The starting design was a nanobody directed against a DUF2158 domain-containing protein from Hyphomicrobiales. Its three binding loops, CDR1 to CDR3, spread over the target's strands, loops and helices, with part of the framework also making contact. All structures and changes in binding described here were computed by a model, not measured.

Target sequence: MTYRTGDHVKHIPSGEEWVVAWCDGDDLAWCGWPDGMARTSDCRLVKRASDDEHMRAVFEVSKSDGPRGAKVRRMYPEVAARAAKEGE

Starting nanobody: QVQLQESGGGLVQAGGSLRLSCAASGRTRSIANIGWFRKAPGKEREFVAAISWALGYTYYADSVKGRFAFSRDNAKNTVYLQMNSLKPEDTAVYYCVARVETGGGEYALSYKDYWGQGTQVTVSS

A model of the two together, with the target as the first chain:
């Protein structure tokens, strides 16, 4: 199963529930306290983001100056272009 | 470089409410999360609540779920912690903390935490 930005997942080893920032292959970055990285193979889906929730989450993460925002901007360049225009 | 200014602490009777504020300034676009921790005498510092900066998702310690509510005013770069149904056990110095992404690669994240000075909350019985 491929996760996407905005999905809610459960990390089986820790028992924690997280919101996906990006997912690329078996690598998953999540938002929580703290933020972090996990393997998708260690997670299961709790709630799939709707298309609107997904695109909104992509838009918001793409605004970040950190590496997480950079990854999302590279994965979703059309959304990143829209976010840059709005921030002007 | 993120600076945090806390406010809103004080003395309140059990069952009462307080609202803490934390205003962030500086390089706020790199903030990954903002949260609240508290330190009571004789106890270790404990997590209270946090918000994901980009996504607005909130996280709460079990001891405060249903009583505390975290919110954010993006226009002012300010977060709030509404504390309701306060108990004497909530007495502590409350610290705002901003976790900032500081580099690394997209697969190896680095963070730096910026802490506020703390604000005292005292709940009398």
């Amino acid at each position: 199963m491929t996760y996407r930005t905005g999905d809610h997942v459960k990390h089986i080893p820790s028992g924690e529930e997280w919101v996906v920032a990006w997912c690329d292959g078996d690598d998953l970055a999540w938002c929580g306290w703290p933020d972090g990285m996990a393997r998708t193979s260690d997670c299961r889906l709790v709630k799939r983001a709707s298309d609107d929730e997904h695109m909104r989450a992509v838009f918001e993460v793409s605004k970040s100056d950190g590496p997480r925002g950079a990854k999302v901007r590279r994965m979703y360049p059309e959304v990143a272009a829209r976010a840059a225009k709005e921030g002007e | 470089q993120v600076q945090l200014q806390e406010s809103g602490g004080g003395l309140v009777q059990a069952g009462g409410s307080l609202r803490l504020s934390c205003a962030a300034s500086g390089r706020t676009r790199s903030i990954a999360n903002i949260g609240w921790f508290r330190k009571a005498p004789g106890k270790e510092r404990e997590f209270v609540a946090a918000i994901s900066w980009a996504l607005g998702y909130t996280y709460y310690a079990d001891s405060v779920k249903g009583r505390f509510a975290f919110s954010r005013d993006n226009a002012k770069n300010t977060v709030y912690l509404q504390m309701n149904s306060l108990k004497p056990e909530d007495t502590a110095v409350y610290y705002c903390v901003a976790r900032v992404e500081t580099g690394g690669g997209e697969y190896a994240l680095s963070y730096k935490d910026y802490w506020g000075q703390g604000t005292q909350v005292t709940v009398s019985s």

Residues are numbered sequentially along each chain, not by an antibody scheme. The target's W33 lay among the binder's N33, F37, F47, A50, V97 and R99. In CDR2, L55 rested on a nonpolar patch formed by the target's V19, C31, A57 and V61, while CDR3 reached the target's basic R68, K71 and R74. This design was the first baseline, meaning the best so far, on which each new substitution was made.

R29N, in CDR1, was classed as affinity-neutral in the prediction. Arginine had formed a salt bridge with the target's D65 and a hydrogen bond to the backbone of its K63. Asparagine lost both but kept the packing and the backbone-to-backbone hydrogen bond with D65, and the binder's E106 gained contact with the target's P67. The charge appeared dispensable, but with nothing gained overall, the baseline stayed.

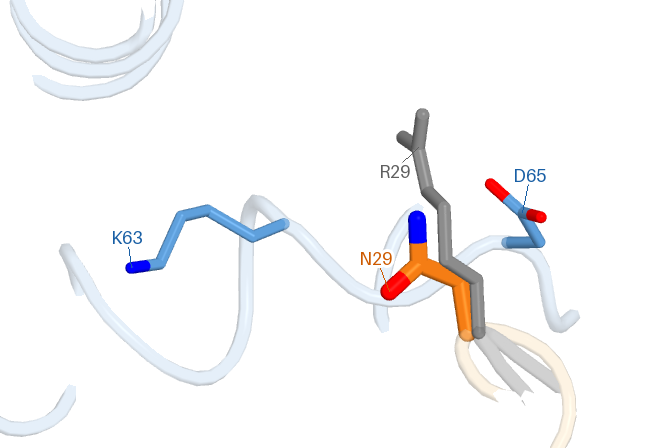
R29N beside the target's K63 and D65, with the old side chain in gray, the new one in orange and target residues in blue. These views use one predicted model apiece and draw its polar contacts as dashes; a bond that most other predictions lack is treated as absent in the text.

The model suggested that R99Y, in CDR3, left affinity lower than before. Arginine had lain against the target's W33. Tyrosine can also pack on tryptophan, but this design could not be placed reliably on the target, so no new contacts were available to explain the loss.

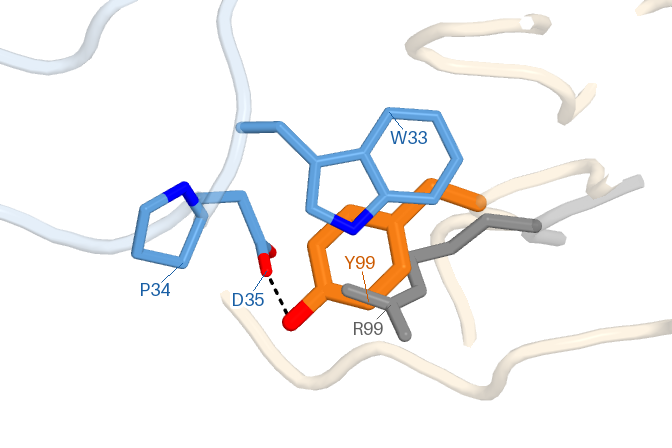
R99Y with the target's W33, P34 and D35.

Predicted affinity after Y57E, in CDR2, stood far below that of the baseline. Tyrosine had packed against the target's H8 and V19, whereas the glutamate design had no dependable bound structure. One plausible reason is that a carboxylate is costly to strip of water beside a nonpolar residue such as valine.

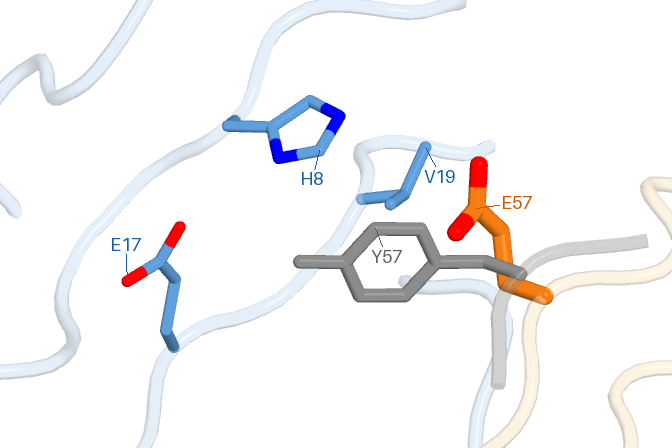
Y57E with the target's H8, E17 and V19.

E106Y, in CDR3, was predicted to be strongly affinity-reducing. Glutamate had formed salt bridges with K71 and R74 on a target helix, which a neutral tyrosine cannot do. The model found no convincing arrangement for the new complex, so blaming the lost charge was only an inference.

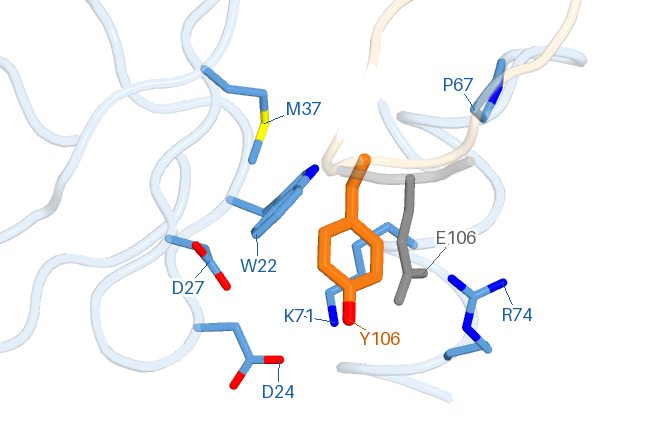
E106Y with target residues including P67, K71 and R74.

According to the model, Y57L left affinity much higher than before. Leucine gave up tyrosine's contact with the target's H8, kept V19 and added C31. Nearby, the binder's A32 and N33 made new contacts with the target's D35, and its S52 bonded to the backbone of the target's G32. The binder's Y59 lost a hydrogen bond and its R99 left the target's W33, while its E101 no longer lay near the like-charged D35. Taken with the glutamate result, this suggested that position 57 suited a compact hydrophobic side chain, which may have let neighboring residues settle closer. Y57L was carried into the baseline.

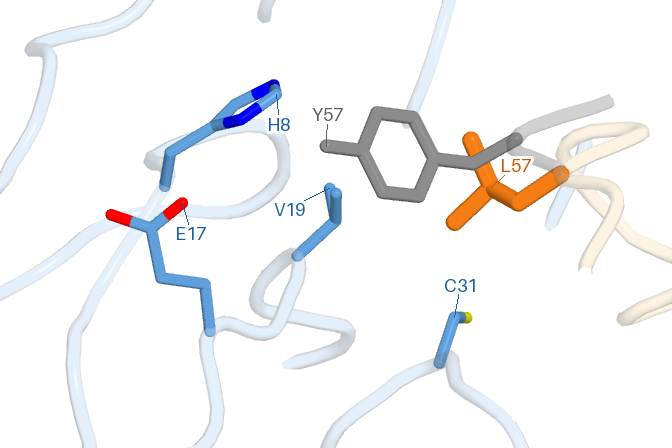
Y57L with the target's H8, E17, V19 and C31.

With E106Y made on this new background, computed affinity fell far short of the baseline. Tyrosine packed on the target's W22, and the salt bridges to its K71 and R74 were gone. The binder's L109 and Y111 picked up contacts with the target's G36 and D35, respectively, but the added packing apparently could not replace the charge pairing.

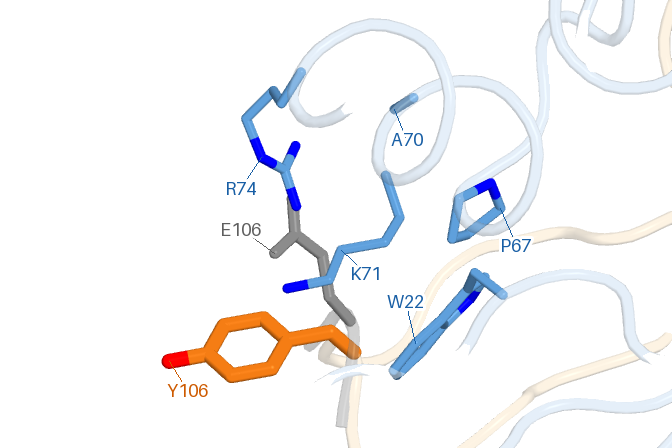
E106Y with target residues including W22, K71 and R74.

Y107K, at the next position in CDR3, was classed by the model as affinity-reducing. Tyrosine had packed on the target's W22, D27 and K71 and hydrogen-bonded to D24 and K71. Lysine touched only D27, forming a salt bridge, and the binder's E106 now lay near the target's similarly charged D24. On this background, an ion pair seemed a poor exchange for a ring offering both broad packing and hydrogen bonding.

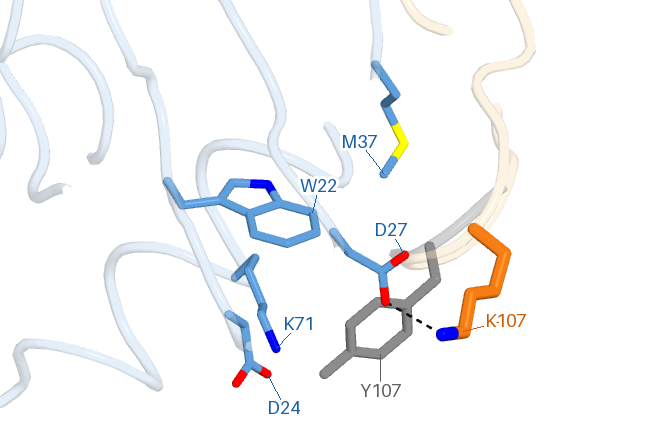
Y107K with target residues including W22, D24, D27 and K71.

The model indicated that N33R, in CDR1, left affinity much lower than before. Asparagine had fitted against the target loop from G32 to D35, hydrogen-bonding to the backbone at both ends and to the D35 side chain. Arginine instead formed a salt bridge with the target's E16 and bonded to the backbone of W33, and the whole binder sat differently. Probably the long side chain could not fit where the short amide had anchored it.

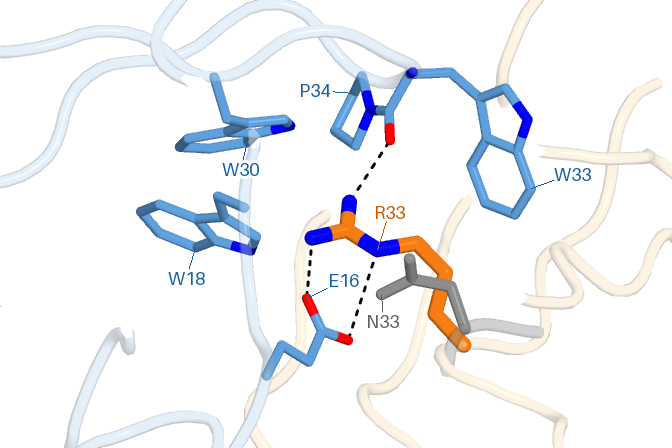
N33R, with the old binder laid onto the new pose, near target residues including E16, W33 and P34.

Expected affinity after L109W, in CDR3, stood below that of the baseline. Tryptophan kept leucine's packing on the target's M37 and P67 and added R68, while the binder's Y111 gained a hydrogen bond to the backbone of the target's D35. However, the binder's E101 came close to that same aspartate. The bulky ring may have displaced the loop enough for charge repulsion to offset the extra contact.

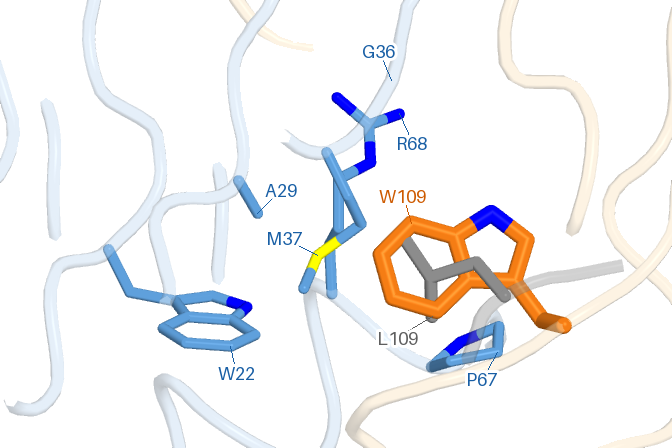
L109W with target residues including M37, P67 and R68.

A54F, in CDR2, was predicted to be strongly affinity-reducing. Alanine had rested on the target's V61. Phenylalanine left it for the more polar E60, K63 and S64, and the binder's E106 lost its salt bridge to the target's K71. The ring was probably too large for the space beside this helix, with effects that spread across the interface.

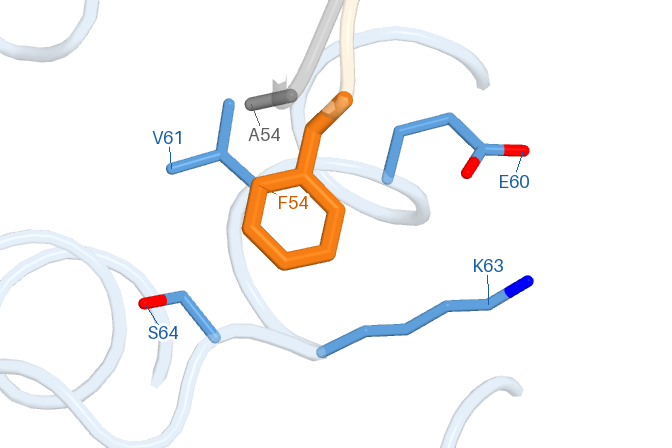
A54F with the target's E60, V61, K63 and S64.

The model suggested that L109I left affinity higher than before. Like tryptophan, isoleucine retained the target's M37 and P67 and reached R68, so that contact alone could not explain the gain. This time the binder's E101 acquired a hydrogen bond to the backbone of R68, with no new approach to the target's D35. Branching closer to the backbone, without added bulk, may have positioned CDR3 better. L109I joined Y57L in the baseline.

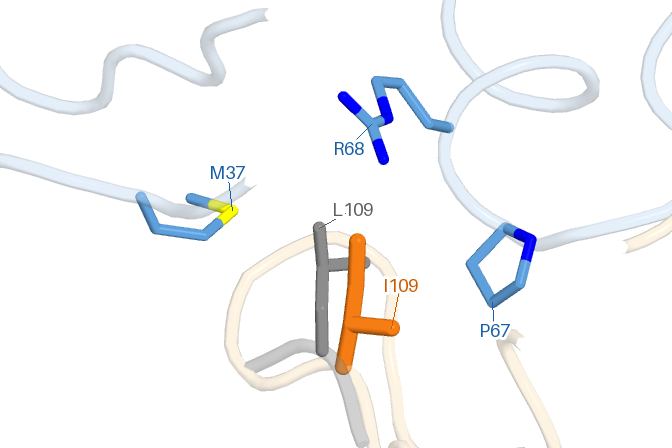
L109I with the target's M37, P67 and R68.

After Y111L, also in CDR3, predicted affinity stood far below that of the baseline. Tyrosine had only grazed the target's D35, G36 and R68, and leucine made similarly faint contact with P34 and D35. The notable changes lay elsewhere: the binder's R99 lost its hold on the target's P34 and D35 and moved onto W33, and the binder's N33 stopped packing on D35. Tyrosine may therefore have supported the residues that did the binding.

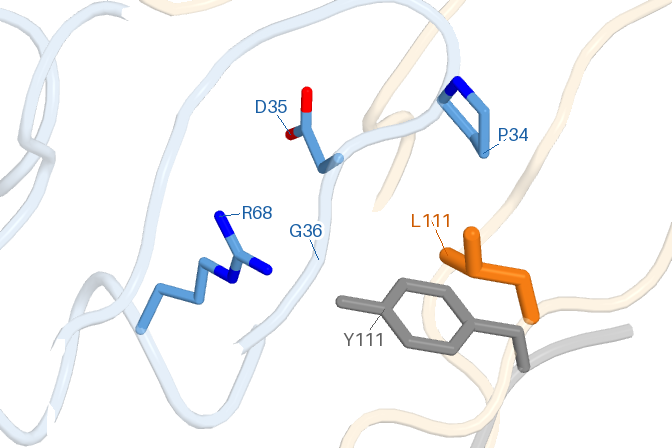
Y111L with the target's P34, D35, G36 and R68.

Y107K, repeated with I109 present, was classed as affinity-neutral in the prediction. Lysine again traded tyrosine's contacts with the target's W22, D24 and K71 for a salt bridge to D27. The binder's E101 also gained packing on the target's R68, which may have compensated. The cost of this substitution thus seemed to depend on the background, and the baseline kept its tyrosine.

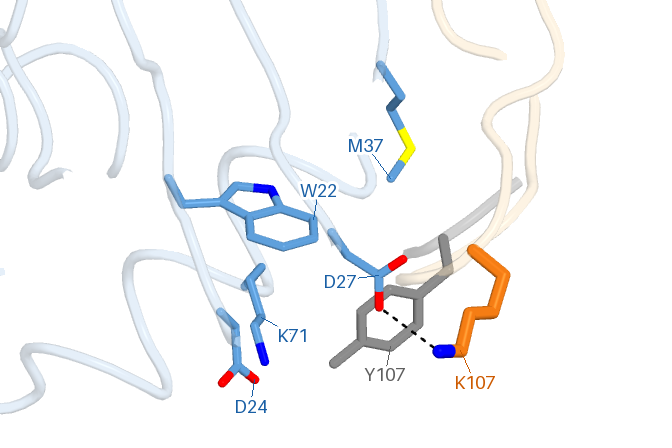
Y107K on the I109 background, with target residues including W22, D24, D27 and K71.

In the model, E106Y on the same background left affinity much lower than before. Tyrosine now packed against and hydrogen-bonded to the target's D27, and the binder's N33 and R99 each lost a contact with the target's central loop. Wherever the ring settled, the salt bridges to the target's K71 and R74 were missing, making their loss the likeliest common cause.

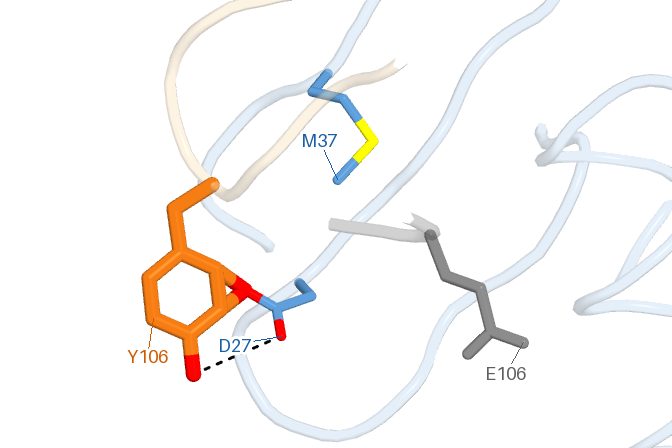
E106Y, with the old binder laid onto the new pose, near the target's D27 and M37.

Computed affinity after G35I, in CDR1, stood about level with that of the baseline. Glycine had scarcely reached the target's W33, and isoleucine packed against it. However, the binder's F37 lost contact with that tryptophan, and its N33 stopped packing on the target's D35. New packing seemed merely to replace old, and the substitution was not kept.

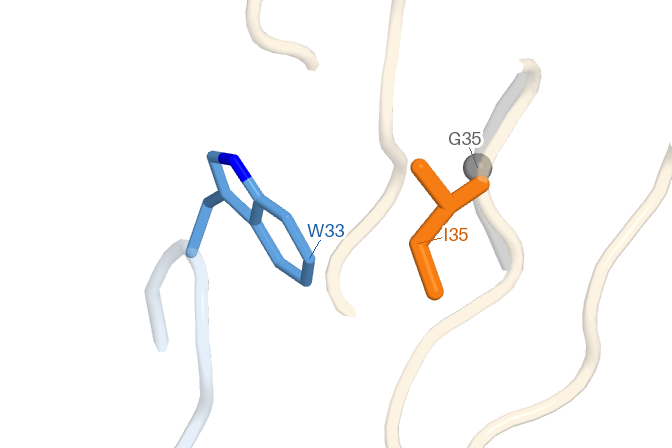
G35I with the target's W33.

E101H, in CDR3, was predicted to be strongly affinity-reducing. Histidine preserved the packing on the target's G66 and P67 but lost glutamate's salt bridge to R68 and its hydrogen bond to that residue's backbone. Several CDR1 contacts also disappeared, although others formed elsewhere. A largely neutral ring was presumably no substitute for a carboxylate facing arginine.

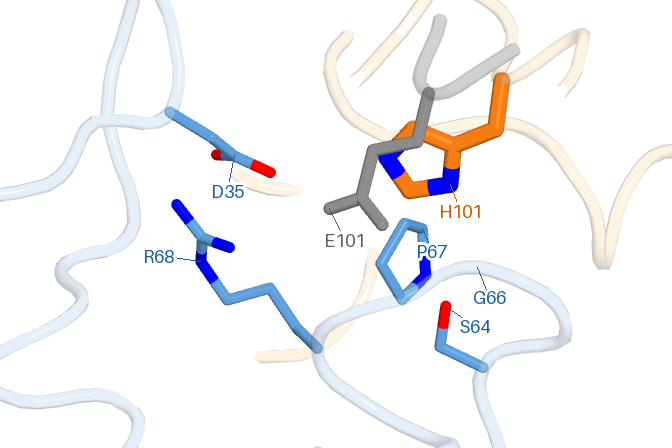
E101H with target residues including G66, P67 and R68.

The model suggested that D113N, in CDR3, left affinity higher than before. Neither aspartate nor asparagine touched the target consistently, so the contacts did not explain the gain. Removing a negative charge might have altered the loop's conformation or longer-range electrostatics. D113N was added to the baseline.

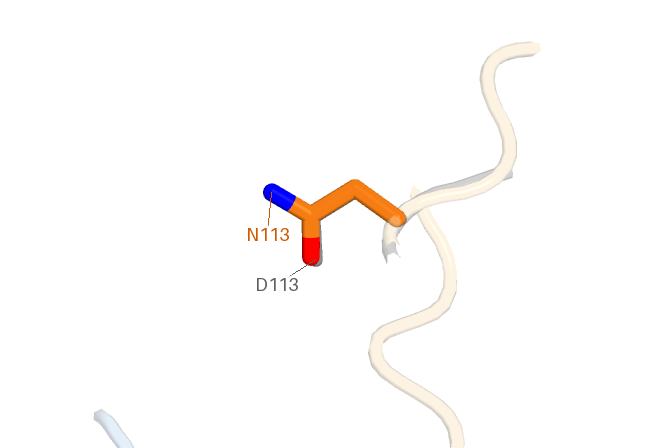
D113N, with no target residue close enough to be drawn.

Predicted affinity after S52F, in CDR2, stood below that of the baseline. Phenylalanine kept serine's packing on the target's C31 and G32 and reached R68, but lost the hydrogen bond to D35. The binder's A32 and N33 also lost contacts with D35, while its R99 and Y111 gained some. The small hydroxyl side chain appeared better suited to this closely fitted polar site, and the baseline was retained.

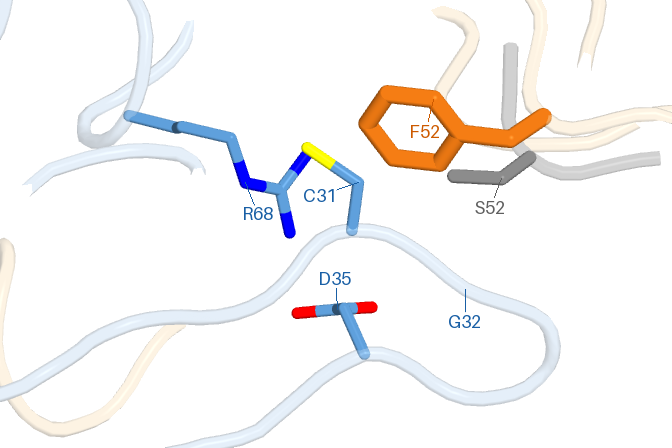
S52F with the target's C31, G32, D35 and R68.

The best design overall was Y57L+L109I+D113N. Its predicted affinity stood far above that of the starting design, and its interface was modelled with confidence.

Final nanobody: QVQLQESGGGLVQAGGSLRLSCAASGRTRSIANIGWFRKAPGKEREFVAAISWALGLTYYADSVKGRFAFSRDNAKNTVYLQMNSLKPEDTAVYYCVARVETGGGEYAISYKNYWGQGTQVTVSS

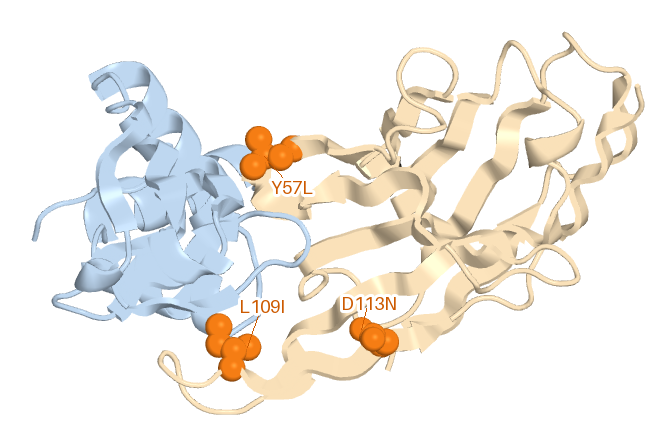
The whole final complex, with the target in pale blue, the binder in pale orange and the side chains that differ from the start as orange spheres.

For this target, the predictions favored a binder that cradled the target's W33 with F37, F47, A50 and Y59 and bonded to the surrounding loop through the short polar N33 and S52, helped by R99. The nonpolar patch formed by the target's V19, C31 and V61 suited a small residue at binder position 54 and leucines at 55 and 57. The target's R68, K71 and R74 called for acidic partners at binder positions 101 and 106. Elsewhere in CDR3, the model preferred isoleucine at 109 against the target's P67, tyrosine at 111 and asparagine at 113, with tyrosine the safer choice at 107. Binder positions 29 and 35 tolerated the changes tried. The predictions argued against removing either CDR3 glutamate's charge, putting an acid at 57 or a tyrosine at 99, and placing bulky side chains at 33, 52, 54 or 109, even when these reached new target residues.